Designing a minibinder against Rothia NrdH-redoxin

This site on NrdH-redoxin from Rothia asks a binder to handle several kinds of chemistry at once: an exposed strand edge with aromatic side chains, an acidic loop, and a partly hydrophobic helix face. All structures and binding changes described here were predicted by computation, and none was confirmed by measurement.

Target sequence: MTEKTITLYTKSTGCQPCNLTKRKFVDAGIATKDDDGQLTSAIEGVTFKVYDVDKAENRELAEELAYQGITSVPVVFLNFELTPEDTGPCDYWRDFRPDLISALADQLTEE

Starting binder, 90 residues: SKKVKLRIQLKFESLSEIKVIIRIISEDKVEVLTFDIKKKDKKKKKKEIIKEVADYIKKNYPENYDKLSEILKRILSKKLKFFGKLLSNQ

Co-folded model of the target and the binder:
């Protein structure tokens, strides 16, 4: 069983592209809201995570993004079908990219 | 001698273009090579990147060449195969 992980970095306030990205993931059928209003995966075999980089508990995550030269949100990381011997930061895109989110949804539901 | 690691990261620029970021990490430095792949040239560009990076590794890290060139070919091919559906087929 191969697990796929989508990780979305956002800010909790002041980020309309973050809000648009969350909405698109839901509208495209990749994510759904749980009882607490948090986004979780709507697709079996896919884990969906959201981290708000402006929260104190996520400071180390925000520093790791800066180390990669990523200084703004939203950012989407894809960790698909990597094995333990594969190393390096996950593949990614920045900003609100509804075209990429739609293409990803098509790929994840084609099976 | 020889804690040299190779890391490969793709950045999606659009449905038709990705940036390949290759990091060669040794004990005292990180070297970064970047390449752009457009959808129409994916297979040709993959071969060119593999050759250019492998030649760089052979010149600068000859003791690591066999291991790192194998990792380069395997990981880059795996990443590009997965994302081939996100790029249009031309």
């Amino acid at each position: 069983m191969t697990e796929k992980t989508i990780t979305l970095y956002t800010k909790s306030t002041g980020c309309q592209p973050c809000n648009l990205t969350k909405r698109k993931f839901v509208d495209a059928g990749i994510a759904t809201k749980d009882d607490d209003g948090q986004l979780t995966s709507a697709i079996e075999g896919v884990t969906f995570k959201v981290y708000d980089v402006d929260k104190a508990e996520n400071r180390e995550l925000a520093e790791e993004l800066a180390y990669q030269g990523i200084t703004s949100v939203p950012v989407v990381f894809l960790n698909f079908e990597l094995t333990p011997e594969d190393t390096g930061p996950c593949d990614y895109w920045r900003d609100f990219r509804p075209d990429l989110i739609s293409a990803l949804a098509d790929q994840l539901t084609e099976e | 001698s020889k804690k040299v690691k190779l890391r490969i990261q793709l950045k999606f620029e659009s449905l038709s273009e990705i940036k390949v970021i290759i990091r060669i990490i040794s004990e005292d430095k990180v070297e970064v090579l970047t390449f752009d792949i457009k959808k129409k040239d994916k297979k040709k560009k993959k071969k060119e990147i593999i050759k250019e990076v492998a030649d760089y590794i052979k010149k600068n890290y000859p003791e690591n060449y066999d291991k790192l060139s194998e990792i380069l070919k395997r990981i880059l091919s795996k990443k590009l195969k997965f994302f081939g559906k996100l790029l249009s087929n031309q």

In the starting model, the binder's first strand paired with the target around Y92. The binder's second helix presented R74 and K78 to target D86 and K79 to target D91, while its F82 and L86 made hydrophobic contacts. Each candidate was built on the incumbent, the best design up to that point, and compared with it.

The first candidate carried I75V, and its predicted affinity showed no real departure from the incumbent's. Valine in the binder's second helix rested against target D86 just as isoleucine had, suggesting that the extra carbon contributed little. The change was not kept.

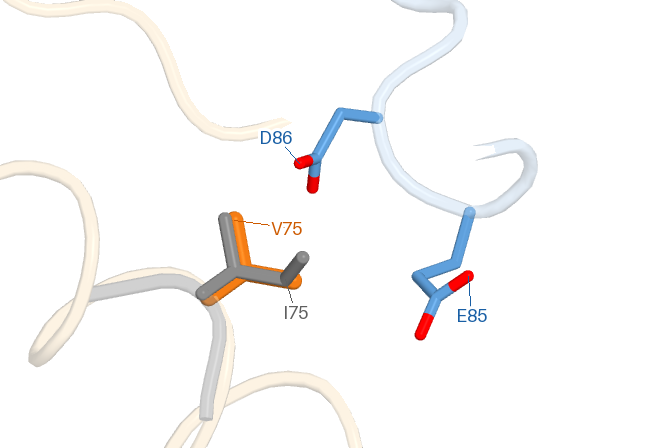
Binder I75V near target E85 and D86, with the old side chain gray, the new one orange and target residues blue. Each close-up shows one of several predicted models, with close polar atoms joined by dashes; only those that persist from model to model count as bonds in the text.

For the K11N variant, we'd expect much weaker binding than the incumbent's. Lysine in the binder's first strand lay against target Y92, close to the like charge of target R94. Asparagine removed that charge and hydrogen-bonded to Y92, but binder Q9, E13 and L15 lost their respective contacts with target Q68, R97 and L100. The local gain apparently came at the expense of the whole strand's fit.

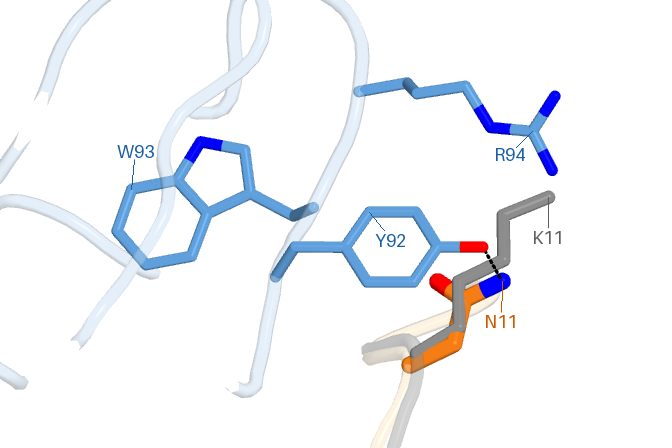
Binder K11N with target Y92, W93 and R94.

A candidate combining K11N, E63D and I75V was predicted to bind far less tightly. Binder position 63 had no steady target contact in either form. V75 and K78 reached target T83, and binder F12 gained contacts with target R97 and L100, yet the losses seen with K11N alone recurred. That points to the asparagine as the likely cause.

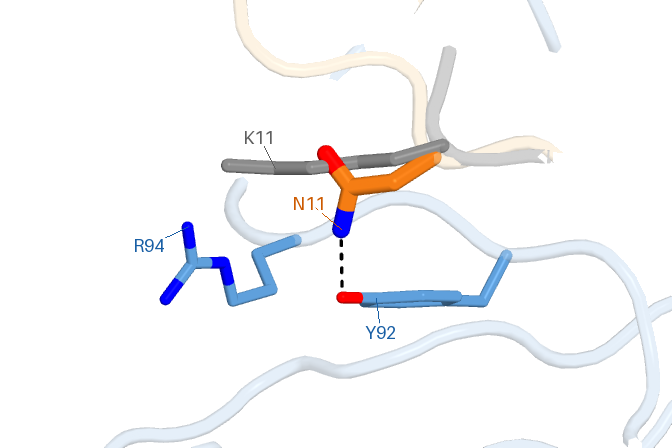
Binder K11N, in the triple variant, with target Y92 and R94.

With L10V, the affinity prediction was a decline from the incumbent. Both residues made backbone hydrogen bonds to target D91 and Y92 and packed against D91. The strand pairing survived, so the contacts do not explain the decline.

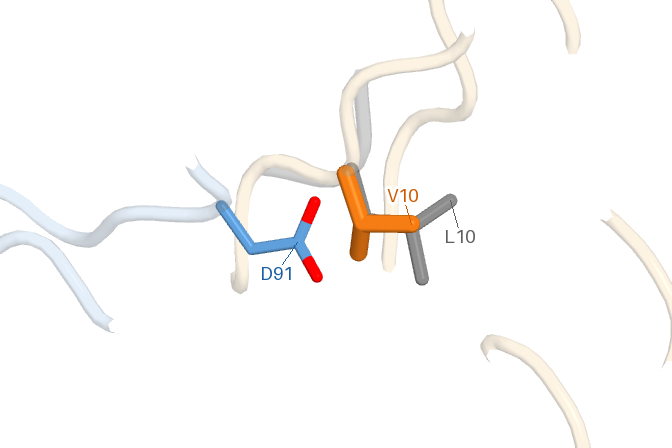
Binder L10V beside target D91.

For K11E, I75S and K79E together, we'd expect much weaker binding, and no reliable complex emerged. The original side chains had touched target Y92, D86 and D91, respectively. K79E put a negative charge where lysine had formed a salt bridge with D91, a plausible source of repulsion, though the effects of the three changes could not be separated.

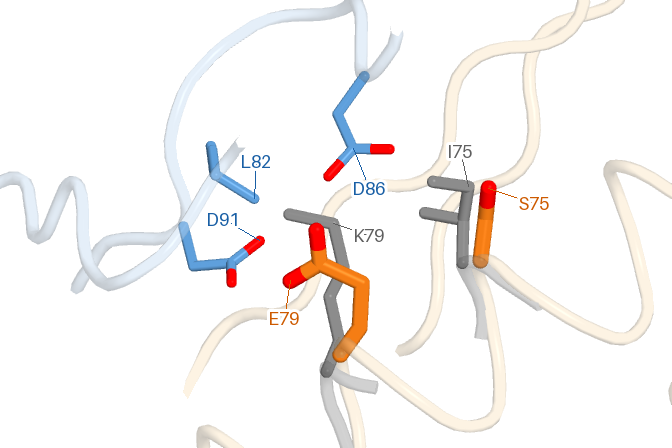
Binder K79E and I75S laid onto the earlier pose, with target L82, D86 and D91.

The L10I variant was predicted to bind less tightly than the incumbent. Like valine, isoleucine preserved the contacts with target D91 and Y92. Both replacements branch at the beta carbon, so leucine's shape may suit this position better, although the contacts themselves showed no difference.

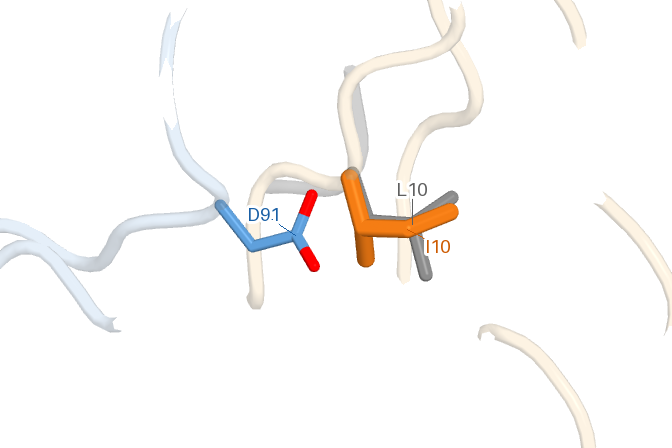
Binder L10I beside target D91.

The prediction for F12L, K85W and L86V together was a large decline in affinity, with no dependable binding arrangement. Binder F12 had packed against target Y92 and W93, L86 against target A103 and L104, and K85 had only grazed target Q107. Shrinking two hydrophobic contacts while adding a bulky ring nearby may have been too much, but no single change could be blamed.

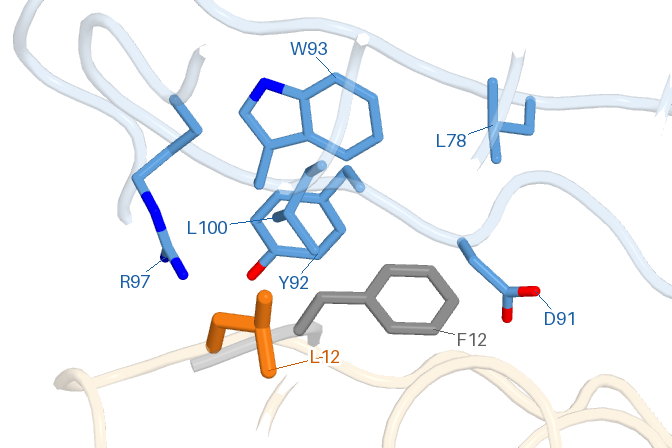
Binder F12L with target L78, D91, Y92, W93, R97 and L100.

For K79F, we'd expect binding to be far weaker than the incumbent's. The lysine had both packed against target D91 and paired with its charge. Phenylalanine offers a carboxylate no such partner, which may be why the variant could not be placed with confidence.

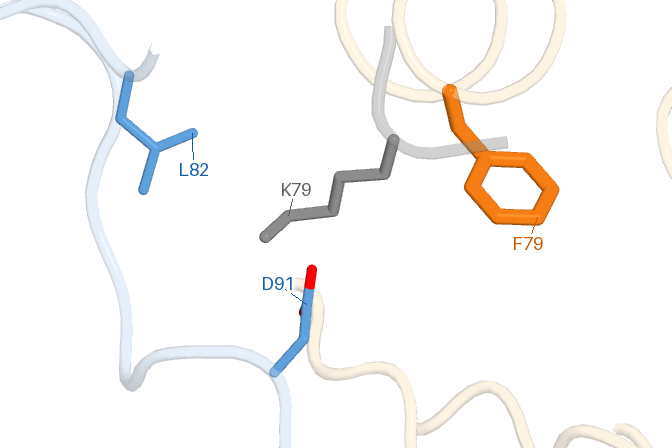
Binder K79F laid onto the earlier pose, with target L82 and D91.

The K79L variant was also predicted to bind far less tightly, again without a trustworthy model of the complex. Leucine is smaller than phenylalanine but equally unable to form the salt bridge to target D91, suggesting that ring bulk alone was not the problem.

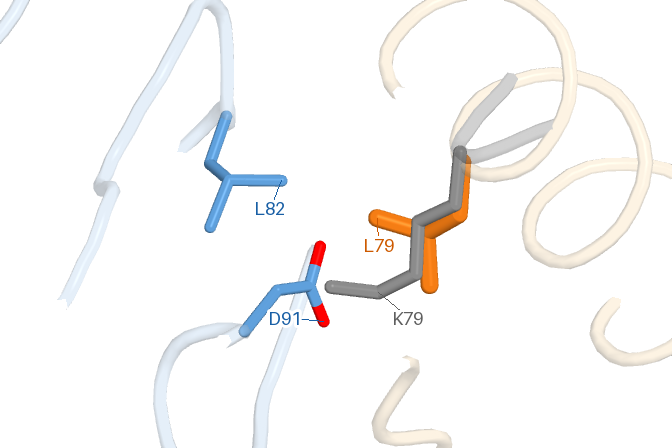
Binder K79L laid onto the earlier pose, with target L82 and D91.

For I8K, K78R and K85N combined, predicted affinity fell steeply and the binder's placement was uncertain. Binder I8 had only brushed target P89 and D91, and K85 target Q107, while K78 formed a salt bridge with target D86. Arginine retained that positive charge. Lysine at position 8 might have disturbed the binder's own packing, but the cause was unresolved.

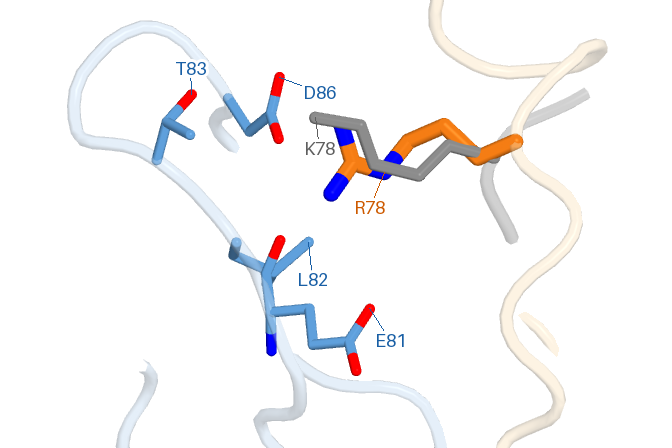
Binder K78R laid onto the earlier pose, with target E81, L82, T83 and D86.

With L10Y, E13Y and I75H, we'd expect much weaker binding, and no convincing complex was obtained. Binder L10 and E13 had made backbone hydrogen bonds to the target, at D91 and Y92 for the former and R97 for the latter, while I75 lay against target D86. Three new rings may have crowded the interface, though none was tested alone.

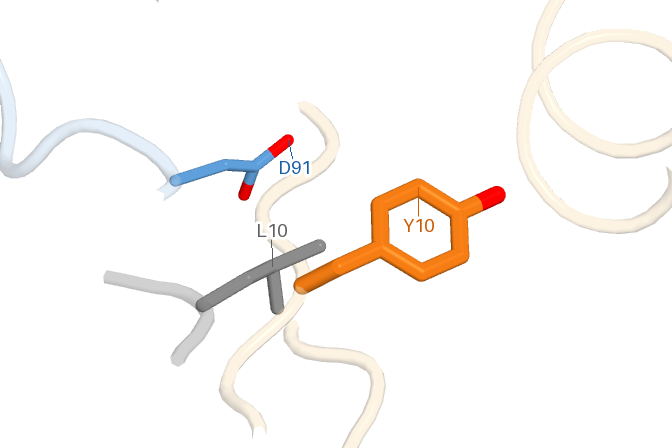
Binder L10Y beside target D91.

The candidate with I18V, E70K and I75V was predicted to bind more tightly and became the incumbent. Neither position 18, in the binder's second strand, nor position 70, in its second helix, steadily touched the target. V75 stayed against target D86, and binder R74 gained packing against target E85, with which it now formed a salt bridge. Replacing glutamate with lysine could favor approach to the acidic loop. However, I75V alone had been neutral and the other changes were not isolated, so the gain belongs to the set.

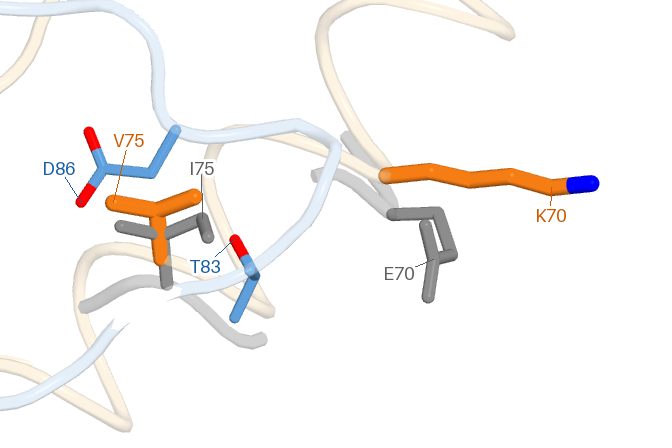
Binder I75V and E70K with target T83 and D86.

For K11N, S26T and E48K together, the prediction was a large decline from this incumbent, with no reliable binding arrangement. Binder positions 26 and 48 had made no steady target contact, whereas K11 lay against target Y92. The result was consistent with the earlier K11N candidates, although the other changes may have contributed.

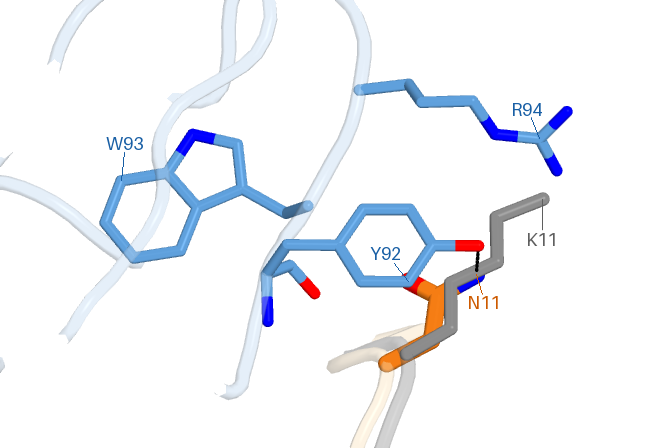
Binder K11N with target Y92, W93 and R94.

For the K79M variant, we'd expect far weaker binding, and its position on the target was unresolved. In the incumbent, K79 formed salt bridges with both target D86 and D91. Methionine approximates lysine's length and flexibility without its charge, strengthening the inference that the charge mattered.

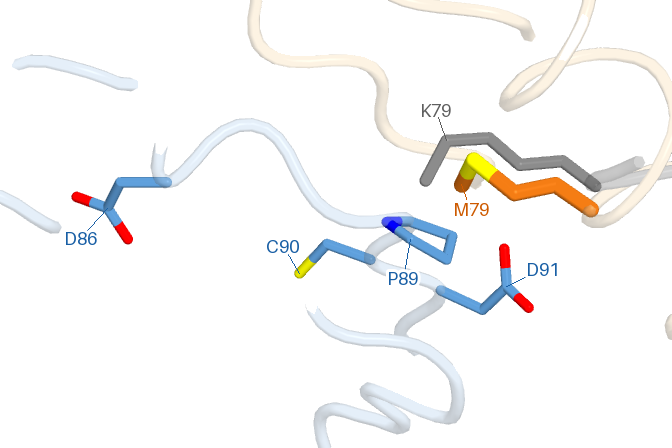
Binder K79M with target D86, P89, C90 and D91.

The F12L variant was predicted to bind less tightly than the incumbent. Phenylalanine had packed against target D91, Y92 and W93. Leucine kept the backbone hydrogen bonding to Y92 and the W93 contact and reached target L100, but no longer packed against D91 or Y92. Binder R74 also lost its packing against target E85. The broad aromatic ring probably covered this surface better.

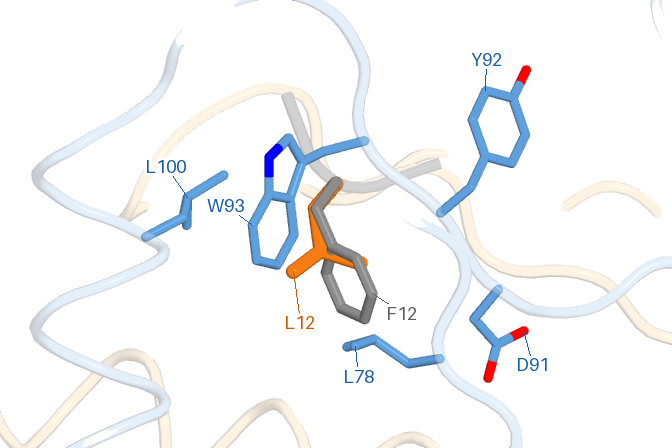
Binder F12L with target L78, D91, Y92, W93 and L100.

With L86R, predicted affinity dropped sharply and no credible complex formed in the modelling. Leucine, late in the binder's second helix, had rested on target A103 and L104. A long, charged arginine is likely a poor match for that nonpolar patch.

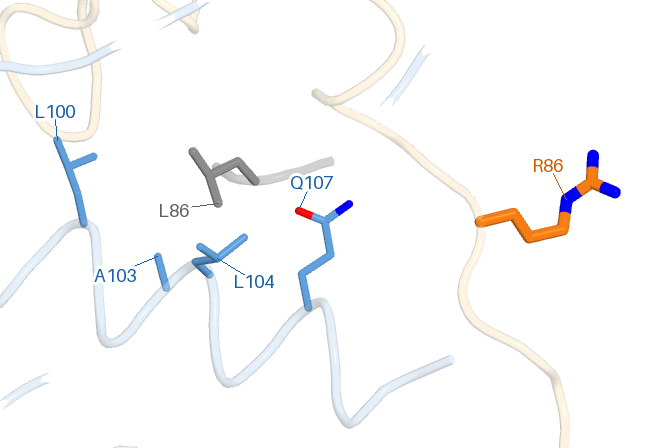
Binder L86R laid onto the earlier pose, with target L100, A103, L104 and Q107.

For E13L, we'd expect much weaker binding than the incumbent's, with the binder's placement again in doubt. E13 had hydrogen-bonded to target R97 through its backbone, which leucine could also do, so that contact does not explain the result. Losing a negative charge near target R94 and R97 is one possibility.

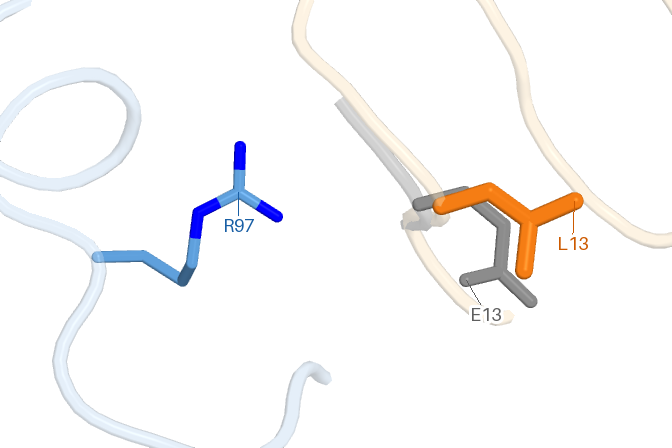
Binder E13L laid onto the earlier pose, with target R97.

The R74K variant was predicted to bind more tightly and became the incumbent. Lysine, like arginine, packed against target E85 and formed a salt bridge with it. Its smaller charged group may fit the loop more easily, but the unchanged contacts leave the gain unexplained.

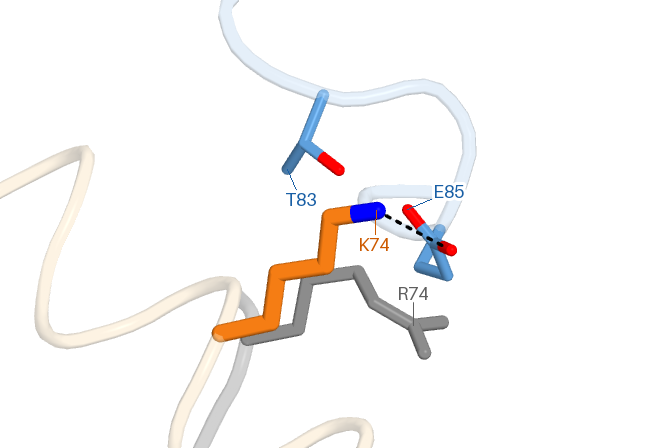
Binder R74K with target T83 and E85.

For R7W, K74M and K79Y together, the affinity prediction was a large decline, without a dependable complex. Binder R7 had hydrogen-bonded to the backbone of target T87 and lain along T87, G88 and P89. K74 had paired with target E85, and K79 with D86 and D91. Removing three positive charges beside an acidic loop offers a likely explanation, though their shares are unknown.

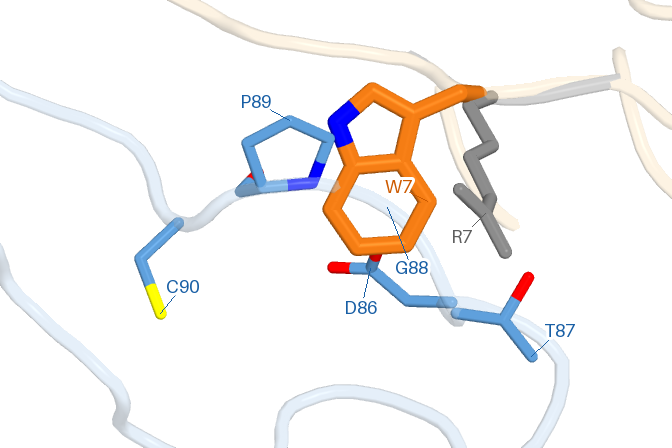
Binder R7W laid onto the earlier pose, with target D86, T87, G88, P89 and C90.

The best design overall carried I18V, E70K, R74K and I75V. It was predicted to bind far better than the start, and its interface was modelled with confidence.

Final binder: SKKVKLRIQLKFESLSEVKVIIRIISEDKVEVLTFDIKKKDKKKKKKEIIKEVADYIKKNYPENYDKLSKILKKVLSKKLKFFGKLLSNQ

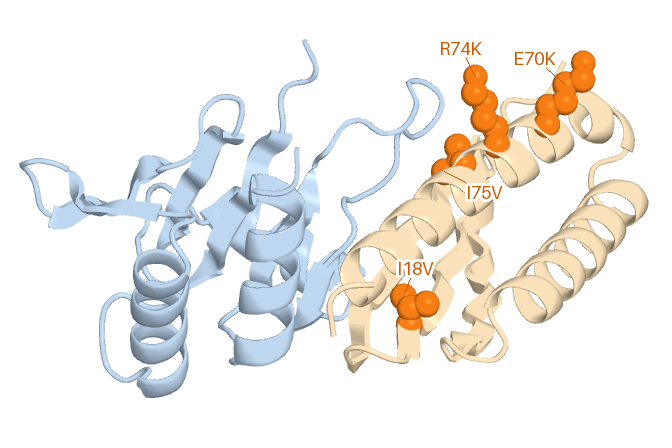
The final complex, with the target pale blue, the binder pale orange and side chains that differ from the start as orange spheres.

The predictions favor a binder strand that pairs with the target at D91 and Y92. On that strand, leucine was preferred to valine or isoleucine at position 10, and phenylalanine to leucine at 12, against target Y92 and W93. K11 was preferred to asparagine despite the nearby target R94, and E13 to leucine, although E13 had no steady contact in the final model. Binder R7 along target T87 to P89, Q9 at target Q68 and L15 at target D99 and L100 also belonged to the interface, but were never changed on their own.

Opposite the acidic loop, the predictions favor positive charge, most clearly lysine at binder position 79 for target D86 and D91, along with lysine at 74 for target E85. Position 75 accepted either valine or isoleucine. Farther along the helix, the modelled interface was hydrophobic, with binder F82 against target L78, F80 and L82, and binder L86 against target A103 and L104. The predictions argue against uncharged replacements at binder position 79, arginine at 86, and trading the fit of the whole strand for a new local hydrogen bond.